# Fitting an antibody to a phage head completion protein

This site on the Lutibacter phage head completion protein poses a mixed chemical problem. A tryptophan, prolines and aliphatic side chains lie among basic and polar residues, so a binder must cover greasy surface without leaving buried charges unpaired.

Target sequence: MNKKPQIGTLNQPVILNKITTVVSETGQKSKSEVQFINPLWAYLDDVSGNESVDGKVIALNVRKYTVRYNEEILTEGDKMVIVDADGSYNIHSIEQLGRKTYLVLKCSKRE

Starting antibody Fv: VH: EVQLVESGGGLVQPGGSLRLSCAASGFTFTDYYIHWVRQAPGKGLEWVGWIDPLVGDTDYADSVKGRFTISADTSKNTAYLQMNSLRAEDTAVYYCARGEIFGGELDYWGQGTLVTVSS VL: DIQMTQSPSSLSASVGDRVTITCRASQDIHGALAWYQQKPGKAPKLLIYSADKLQSGVPSRFSGSGSGTDFTLTISSLQPEDFATYYCQQAYVSRFTFGQGTKVEIK

Modelled complex:
Amino acid sequence: MNKKPQIGTLNQPVILNKITTVVSETGQKSKSEVQFINPLWAYLDDVSGNESVDGKVIALNVRKYTVRYNEEILTEGDKMVIVDADGSYNIHSIEQLGRKTYLVLKCSKRE
Amino acid sequence: EVQLVESGGGLVQPGGSLRLSCAASGFTFTDYYIHWVRQAPGKGLEWVGWIDPLVGDTDYADSVKGRFTISADTSKNTAYLQMNSLRAEDTAVYYCARGEIFGGELDYWGQGTLVTVSS
Amino acid sequence: DIQMTQSPSSLSASVGDRVTITCRASQDIHGALAWYQQKPGKAPKLLIYSADKLQSGVPSRFSGSGSGTDFTLTISSLQPEDFATYYCQQAYVSRFTFGQGTKVEIK
Repeated sequence: MNKKPQIGTLNQPVILNKITTVVSETGQKSKSEVQFINPLWAYLDDVSGNESVDGKVIALNVRKYTVRYNEEILTEGDKMVIVDADGSYNIHSIEQLGRKTYLVLKCSKRE
Repeated sequence: EVQLVESGGGLVQPGGSLRLSCAASGFTFTDYYIHWVRQAPGKGLEWVGWIDPLVGDTDYADSVKGRFTISADTSKNTAYLQMNSLRAEDTAVYYCARGEIFGGELDYWGQGTLVTVSS
Repeated sequence: DIQMTQSPSSLSASVGDRVTITCRASQDIHGALAWYQQKPGKAPKLLIYSADKLQSGVPSRFSGSGSGTDFTLTISSLQPEDFATYYCQQAYVSRFTFGQGTKVEIK
């Protein structure tokens, strides 16, 4: 069930970073985190609580962030990290809400 | 090329009304916010409000909330600032400016239109 | 609202001088700061966004720095065309407030 964000509730500012792979002169790969969008205004739907995975109870801090549509977020968002006031979140799935108007980002807390 | 052109400024009496227009070209109108920023003579910049033309969301400075209304006509690529209950302190050059749909940076500005509120 | 305080209000400098303008936010704006240049009779022009990123077409003598609440615009070698008023603006949350401006005059 798709639900339009309430008008004026895209007021949670977060930072959106990209994770890129850097290859050293010796061919070693490492990841670097580069700021992409600051601020990204979002509607926060904090879906926190315990989830069951493979019959095990796992305490997850799962969040949904609704943001205005952006093509790069839609296509590359799974390589991006949201930085909020309480920490960083990996983006695991991205769903459109409406036709090119909003994106819903399902996220989980990074360690 | 990105252009924003304000029009509709002029002399108006206190308590009166005036509508400003911001005609946009050179970009996809619904991909950006349109902001209004004003500058009283000899003074600094004051943010007035913004609109998201795609969905119709707006926000306003406290100094104008309830008196000013921002709207957009996407078929004309034009934003409007309806100013009601005007006061002498509303006298300013009014700019429209383009912002990304995140953050408040204003990358392109119009030339401004002067509004004078005087008895 | 987040208040933005610029310093100094005005300054005079010679061509070739290094000029520094500071801006303080009343609360953390997480690097979401813009700098604008306004010449007399003209609209403002964006110079710096995200505190330290140079807008396209802006000369490299302009640079920005800072984080949290304290930010700096630097002109490394002042040119005659840099006579203008400079404004900082918090771009973090609506309602996007500006500093009061810094007027730069060439001696």

All structures and outcomes here are computed rather than measured, so every effect on binding is a prediction. H: and L: mark the antibody's heavy and light chains, and target residues have no prefix. Numbering is sequential along each chain.

Initially, H:D52 forms a salt bridge with R68, which also contacts H:T30, H:L54 and H:I101. H:Y33, L:Y92 and L:F96 meet W41. Each mutant is compared with its parent, the best design so far.

## H:G103R

Q: Is the interaction with the target likely to be reinforced by H:G103R?

A: Yes, likely reinforced, and this mutant becomes the parent. The CDR-H3 glycine grazes P39 and W41, while arginine grazes only W41. Elsewhere, H:F102 gains packing against R68 and L:H30 against I15, while L:V93 leaves P13. The benefit may therefore be indirect.

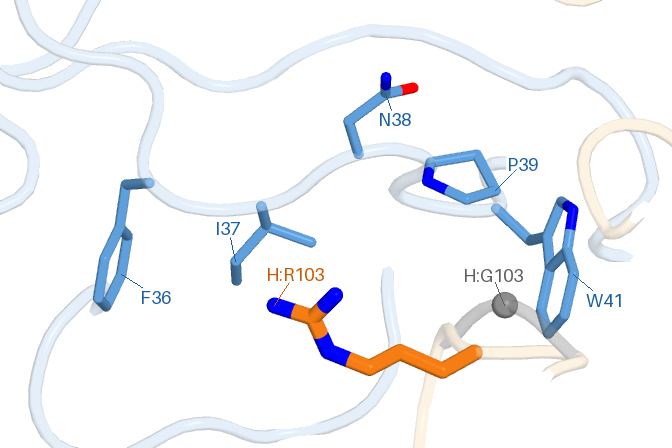
H:G103R is shown with the old residue gray, the new one orange and target residues, including P39 and W41, blue. Only one of the repeated predictions is pictured each time, with dashes for its possible hydrogen bonds; the discussion ignores those that don't recur across predictions.

## H:I101Q

Q: Is the H:I101Q mutant predicted to bind worse than the parent?

A: Yes, far worse. The CDR-H3 isoleucine rests against R68, whereas the mutant has no reliable modelled placement. A polar amide may be a poor cover for arginine's hydrocarbon stem, and isoleucine stays.

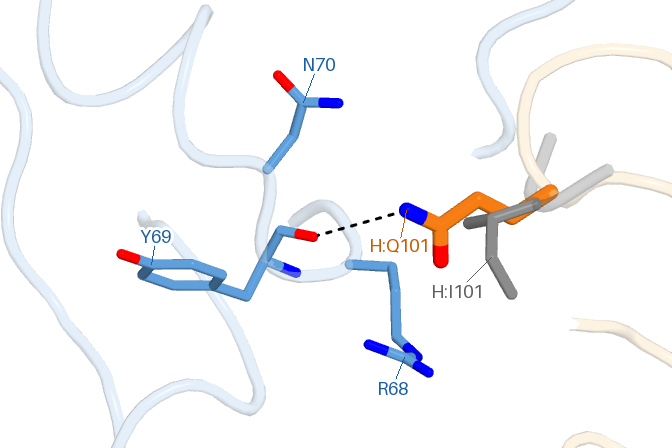
H:I101Q is shown beside R68, Y69 and N70.

## H:G104V

Q: Does H:G104V compromise predicted recognition of the target?

A: Yes, recognition is compromised, so glycine stays. Valine turns a glancing CDR-H3 contact with W41 into packing, and L:V93 regains P13. However, H:V55 loses T101, L:H30 loses I15, and H:D57 loses a hydrogen bond to Y102. The added bulk seems to gain local contact at the expense of the wider fit.

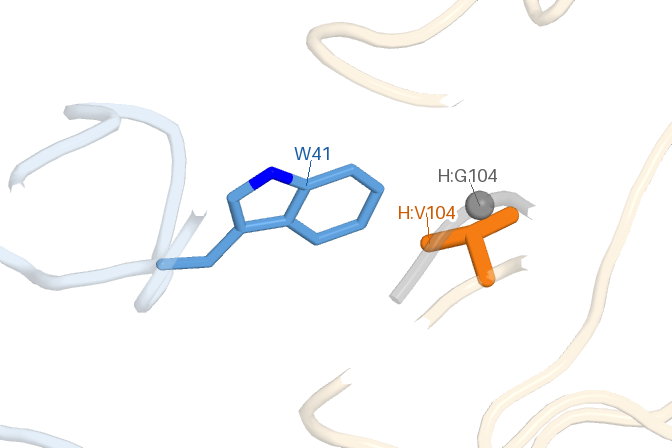
H:G104V is shown beside W41.

## L:H30Y

Q: Is L:H30Y likely to reinforce the interaction?

A: No, it likely undermines it severely. The CDR-L1 histidine lies against I15 and makes a backbone hydrogen bond with N38. With tyrosine, the complex cannot be modelled with confidence. The larger ring may not fit, and histidine stays.

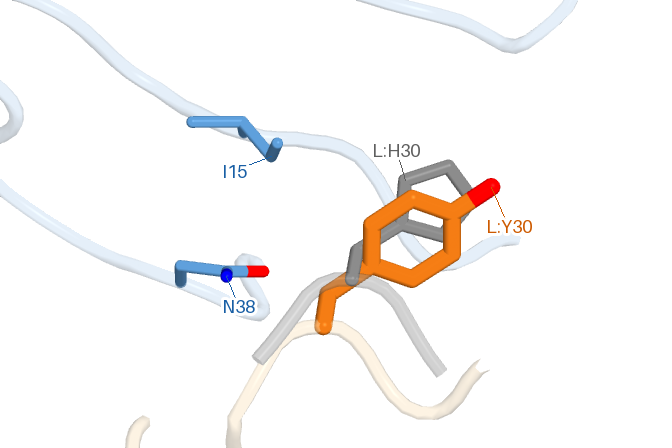
L:H30Y is shown beside I15 and N38.

## H:D52E

Q: Is the H:D52E mutant expected to bind worse than the parent?

A: Yes, much worse, so aspartate stays. This CDR-H2 residue pairs with R68, and no dependable pose emerges with glutamate. Since the charge is unchanged, the salt bridge probably depends on side-chain length.

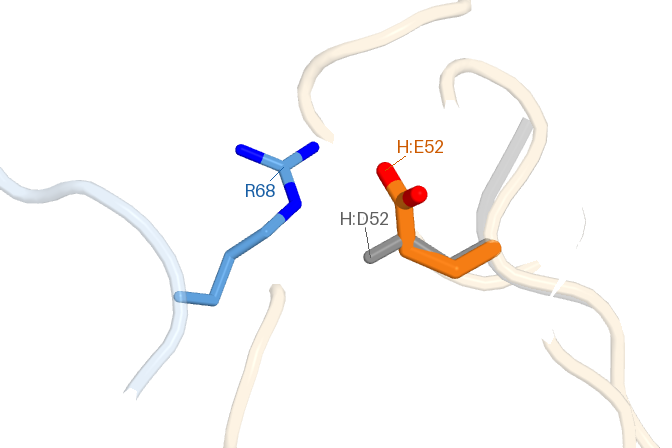
H:D52E is laid onto the parent's pose beside R68.

## L:S94Y

Q: Does L:S94Y compromise modelled recognition?

A: No, recognition is essentially unaffected, and the parent stands. The CDR-L3 serine brushes N11 and W41, while tyrosine holds no steady contact. H:Y33 gains I7 and H:W50 gains I7 and W41, but L:H30 loses I15. These shifts may cancel out.

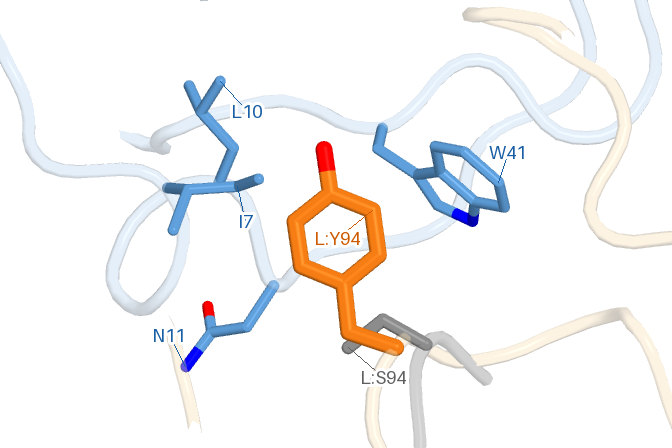
L:S94Y is shown with I7, L10, N11 and W41.

## L:Y92F

Q: Is the interaction likely to be reinforced by L:Y92F?

A: Yes, likely reinforced, and the change is carried forward. Both rings at this CDR-L3 position lie against P13 and P39, and the backbone hydrogen bond to W41 persists. The contacts do not explain the gain, though removing a hydroxyl could make the ring cheaper to bury.

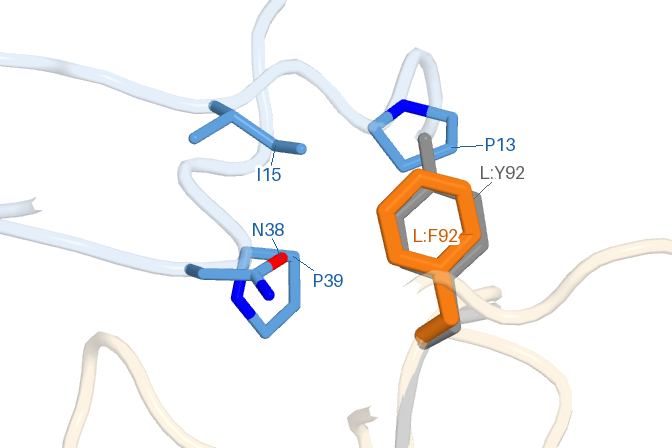
L:Y92F is shown with P13, I15, N38 and P39.

## L:F96Y

Q: Is the L:F96Y mutant predicted to bind worse than the parent?

A: Yes, far worse, so phenylalanine stays. It sits against W41 from CDR-L3, while the tyrosine mutant finds no convincing arrangement on the target. The added hydroxyl may lack room or a hydrogen-bond partner.

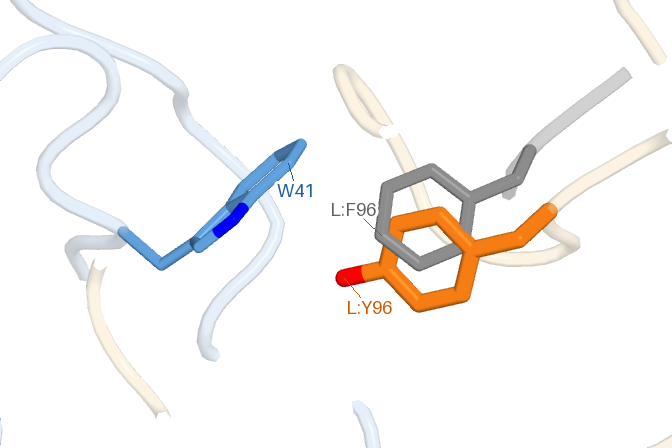
L:F96Y is shown beside W41.

## H:G99L

Q: Does H:G99L compromise predicted recognition?

A: No, recognition improves, and this mutant becomes the parent. The CDR-H3 glycine has no lasting target contact, whereas leucine packs against W41. H:Y33 gives up W41, and H:W50 gains T9. Leucine plausibly gives the indole ring a better nonpolar seat.

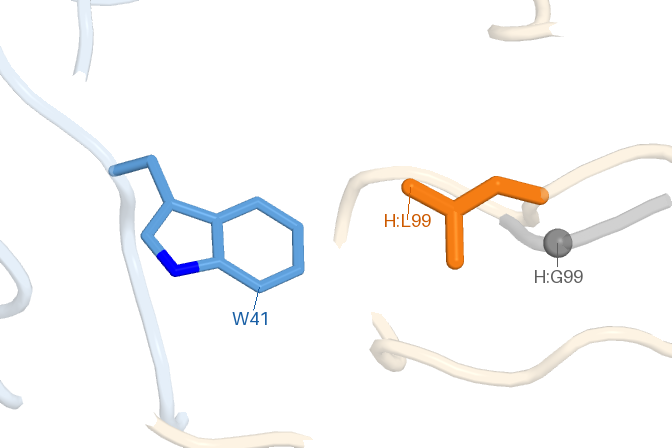
H:G99L is shown beside W41.

## H:D52E

Q: With L:F92 and H:L99 in place, is H:D52E likely to reinforce the interaction?

A: No, it again likely undermines it severely. Aspartate still bridges to R68, and the glutamate mutant again has no trustworthy placement. The same result in a different parent supports a need for the shorter acid, which stays.

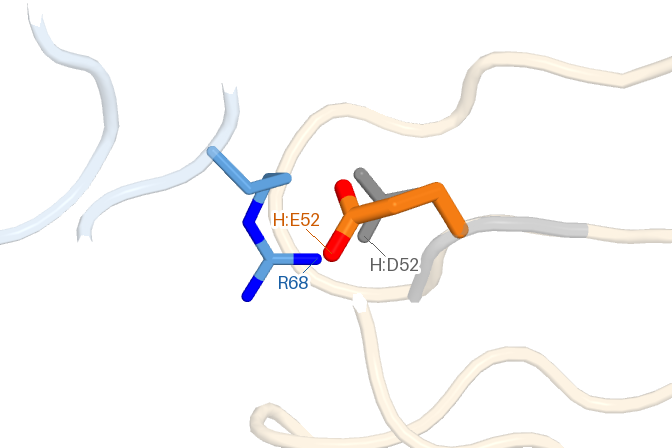
H:D52E is laid onto the current parent's pose beside R68.

## H:Y33L

Q: Is the H:Y33L mutant expected to bind worse than the parent?

A: Yes, worse, so tyrosine stays. In this parent it only skims L10 from CDR-H1, and leucine only skims W41. H:V55 gains T101 and H:D57 a hydrogen bond to Y102, while H:W50 loses T9. These contacts do not clearly explain the decline, though the ring may support neighbouring loops.

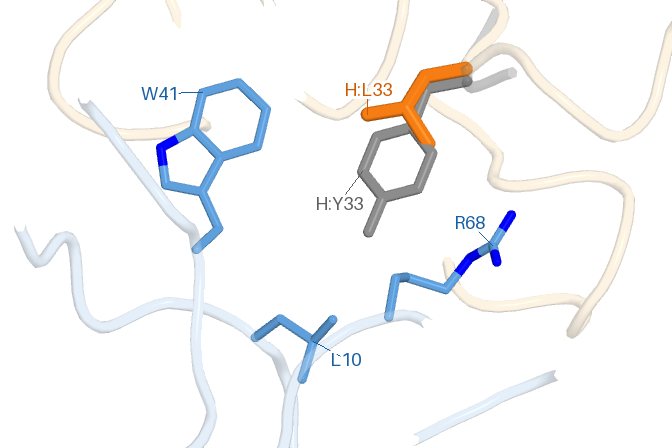
H:Y33L is shown with L10, W41 and R68.

## H:L54A

Q: Does H:L54A compromise modelled recognition?

A: Yes, it is badly compromised, and leucine stays. This CDR-H2 side chain covers R68 and T101, whereas alanine scarcely reaches R68. H:W50 also loses T9. A methyl group is probably too small to supply the packing around the arginine.

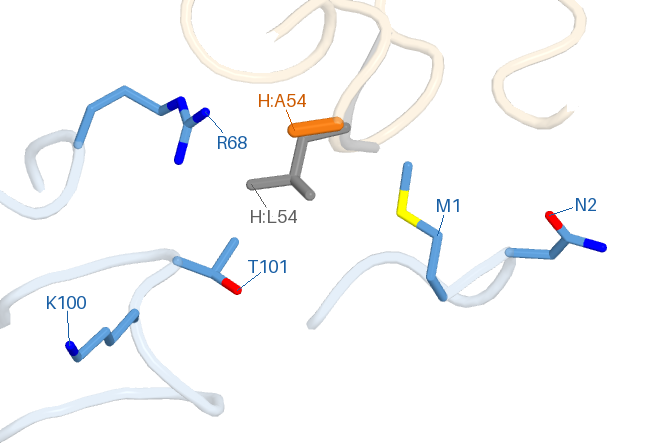
H:L54A is shown with target residues including R68, K100 and T101.

## H:V55H

Q: Is the interaction likely to be reinforced by H:V55H?

A: No, it is likely greatly undermined, so valine stays. It nestles against K4 and Y102 from CDR-H2, while the mutant's position on the target is uncertain. A larger, more polar ring may suit this space poorly.

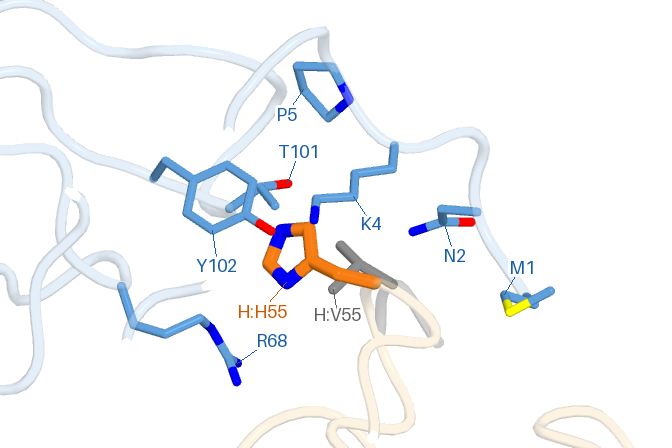
H:V55H is laid onto the parent's pose near K4, T101 and Y102.

## L:H30S

Q: Is the L:H30S mutant predicted to bind worse than the parent?

A: Yes, far worse, and histidine stays. Its contacts with I15 and N38 give way to a complex with no well-defined pose. Serine may be too short to reach I15. Since tyrosine also fares badly, histidine's particular shape and polarity seem to matter.

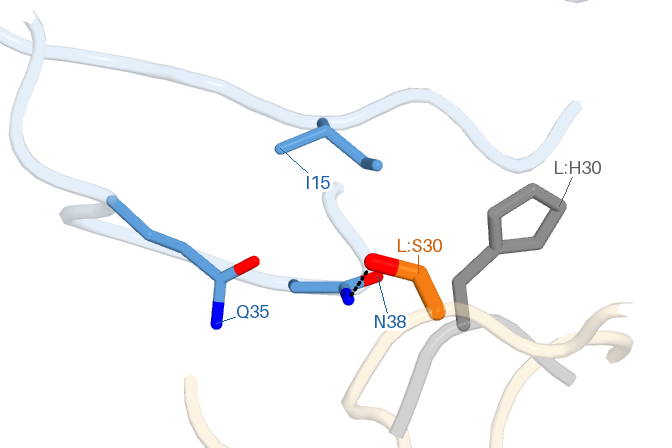
L:H30S is shown with I15, Q35 and N38.

## L:A32F

Q: Does L:A32F compromise predicted recognition?

A: Yes, severely, so alanine stays. This CDR-L1 residue lightly touches P39, and phenylalanine yields no credible bound arrangement. The ring probably crowds its surroundings, since a light contact need not mean spare room.

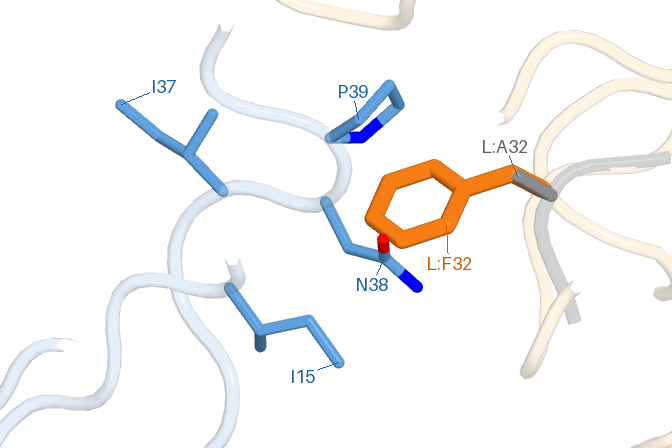
L:A32F is laid onto the parent's pose near I15, I37, N38 and P39.

## L:S94A

Q: Is L:S94A likely to reinforce the interaction?

A: No, it likely leaves it about as is, and the parent stands. Serine now packs against W41, and alanine does the same. The hydroxyl appears dispensable.

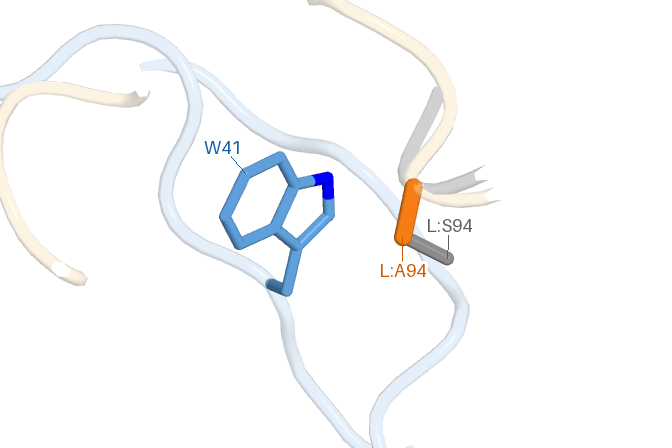
L:S94A is shown beside W41.

## H:F102M

Q: Is the H:F102M mutant expected to bind worse than the parent?

A: Yes, worse, so phenylalanine stays. Its ring spans I37, L40, R68 and N70 from CDR-H3, while methionine retains only I37 and N70. A narrow, flexible chain apparently covers this patch less well than a broad ring.

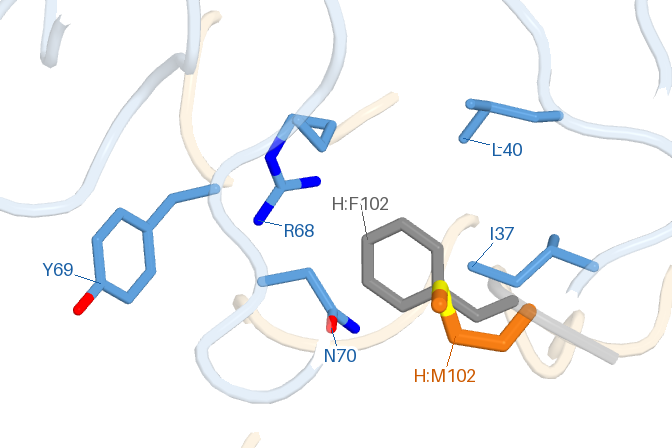
H:F102M is shown with I37, L40, R68, Y69 and N70.

## H:G99L + H:G103R + L:Y92F

The best design carries these three changes and is predicted to bind far better than the start, with a confidently modelled interface.

Final sequence: VH: EVQLVESGGGLVQPGGSLRLSCAASGFTFTDYYIHWVRQAPGKGLEWVGWIDPLVGDTDYADSVKGRFTISADTSKNTAYLQMNSLRAEDTAVYYCARLEIFRGELDYWGQGTLVTVSS VL: DIQMTQSPSSLSASVGDRVTITCRASQDIHGALAWYQQKPGKAPKLLIYSADKLQSGVPSRFSGSGSGTDFTLTISSLQPEDFATYYCQQAFVSRFTFGQGTKVEIK

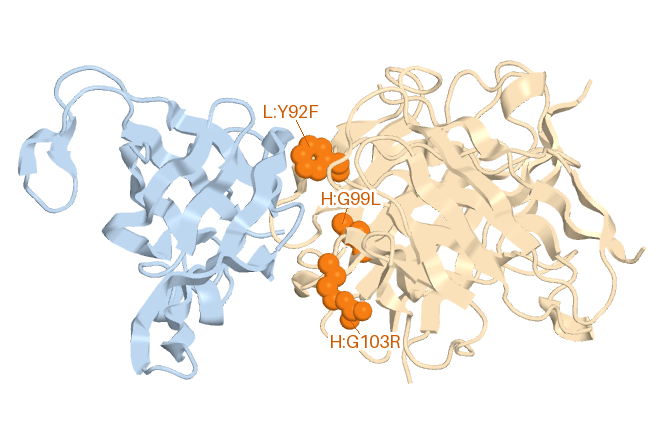
The final complex shows the target in pale blue, the antibody in pale orange and the side chains of H:G99L + H:G103R + L:Y92F as orange spheres.

## What this target wants

Around R68, the predictions favor a short acid at H:D52, a backbone hydrogen bond from H:T30, and substantial hydrophobic side chains at H:L54 and H:F102, with isoleucine retained at H:I101. Nearby, compact H:V55 meets K4 and Y102, H:D57 forms a salt bridge with K4, and H:W50 covers T9.

Around W41 and the prolines P13 and P39, they favor nonpolar packing from H:L99, L:F92 and L:F96, with histidine at L:H30 facing I15 and N38. H:R103 and H:Y33 are preferred despite little direct contact, while L:S94 tolerates both alanine and tyrosine.

The predictions argue against lengthening the acid, trimming H:L54, replacing the H:F102 ring with methionine, or swapping L:H30 for tyrosine or serine. They also disfavor added polarity at H:I101, L:F92 or L:F96, and added bulk at H:V55, H:G104 or L:A32.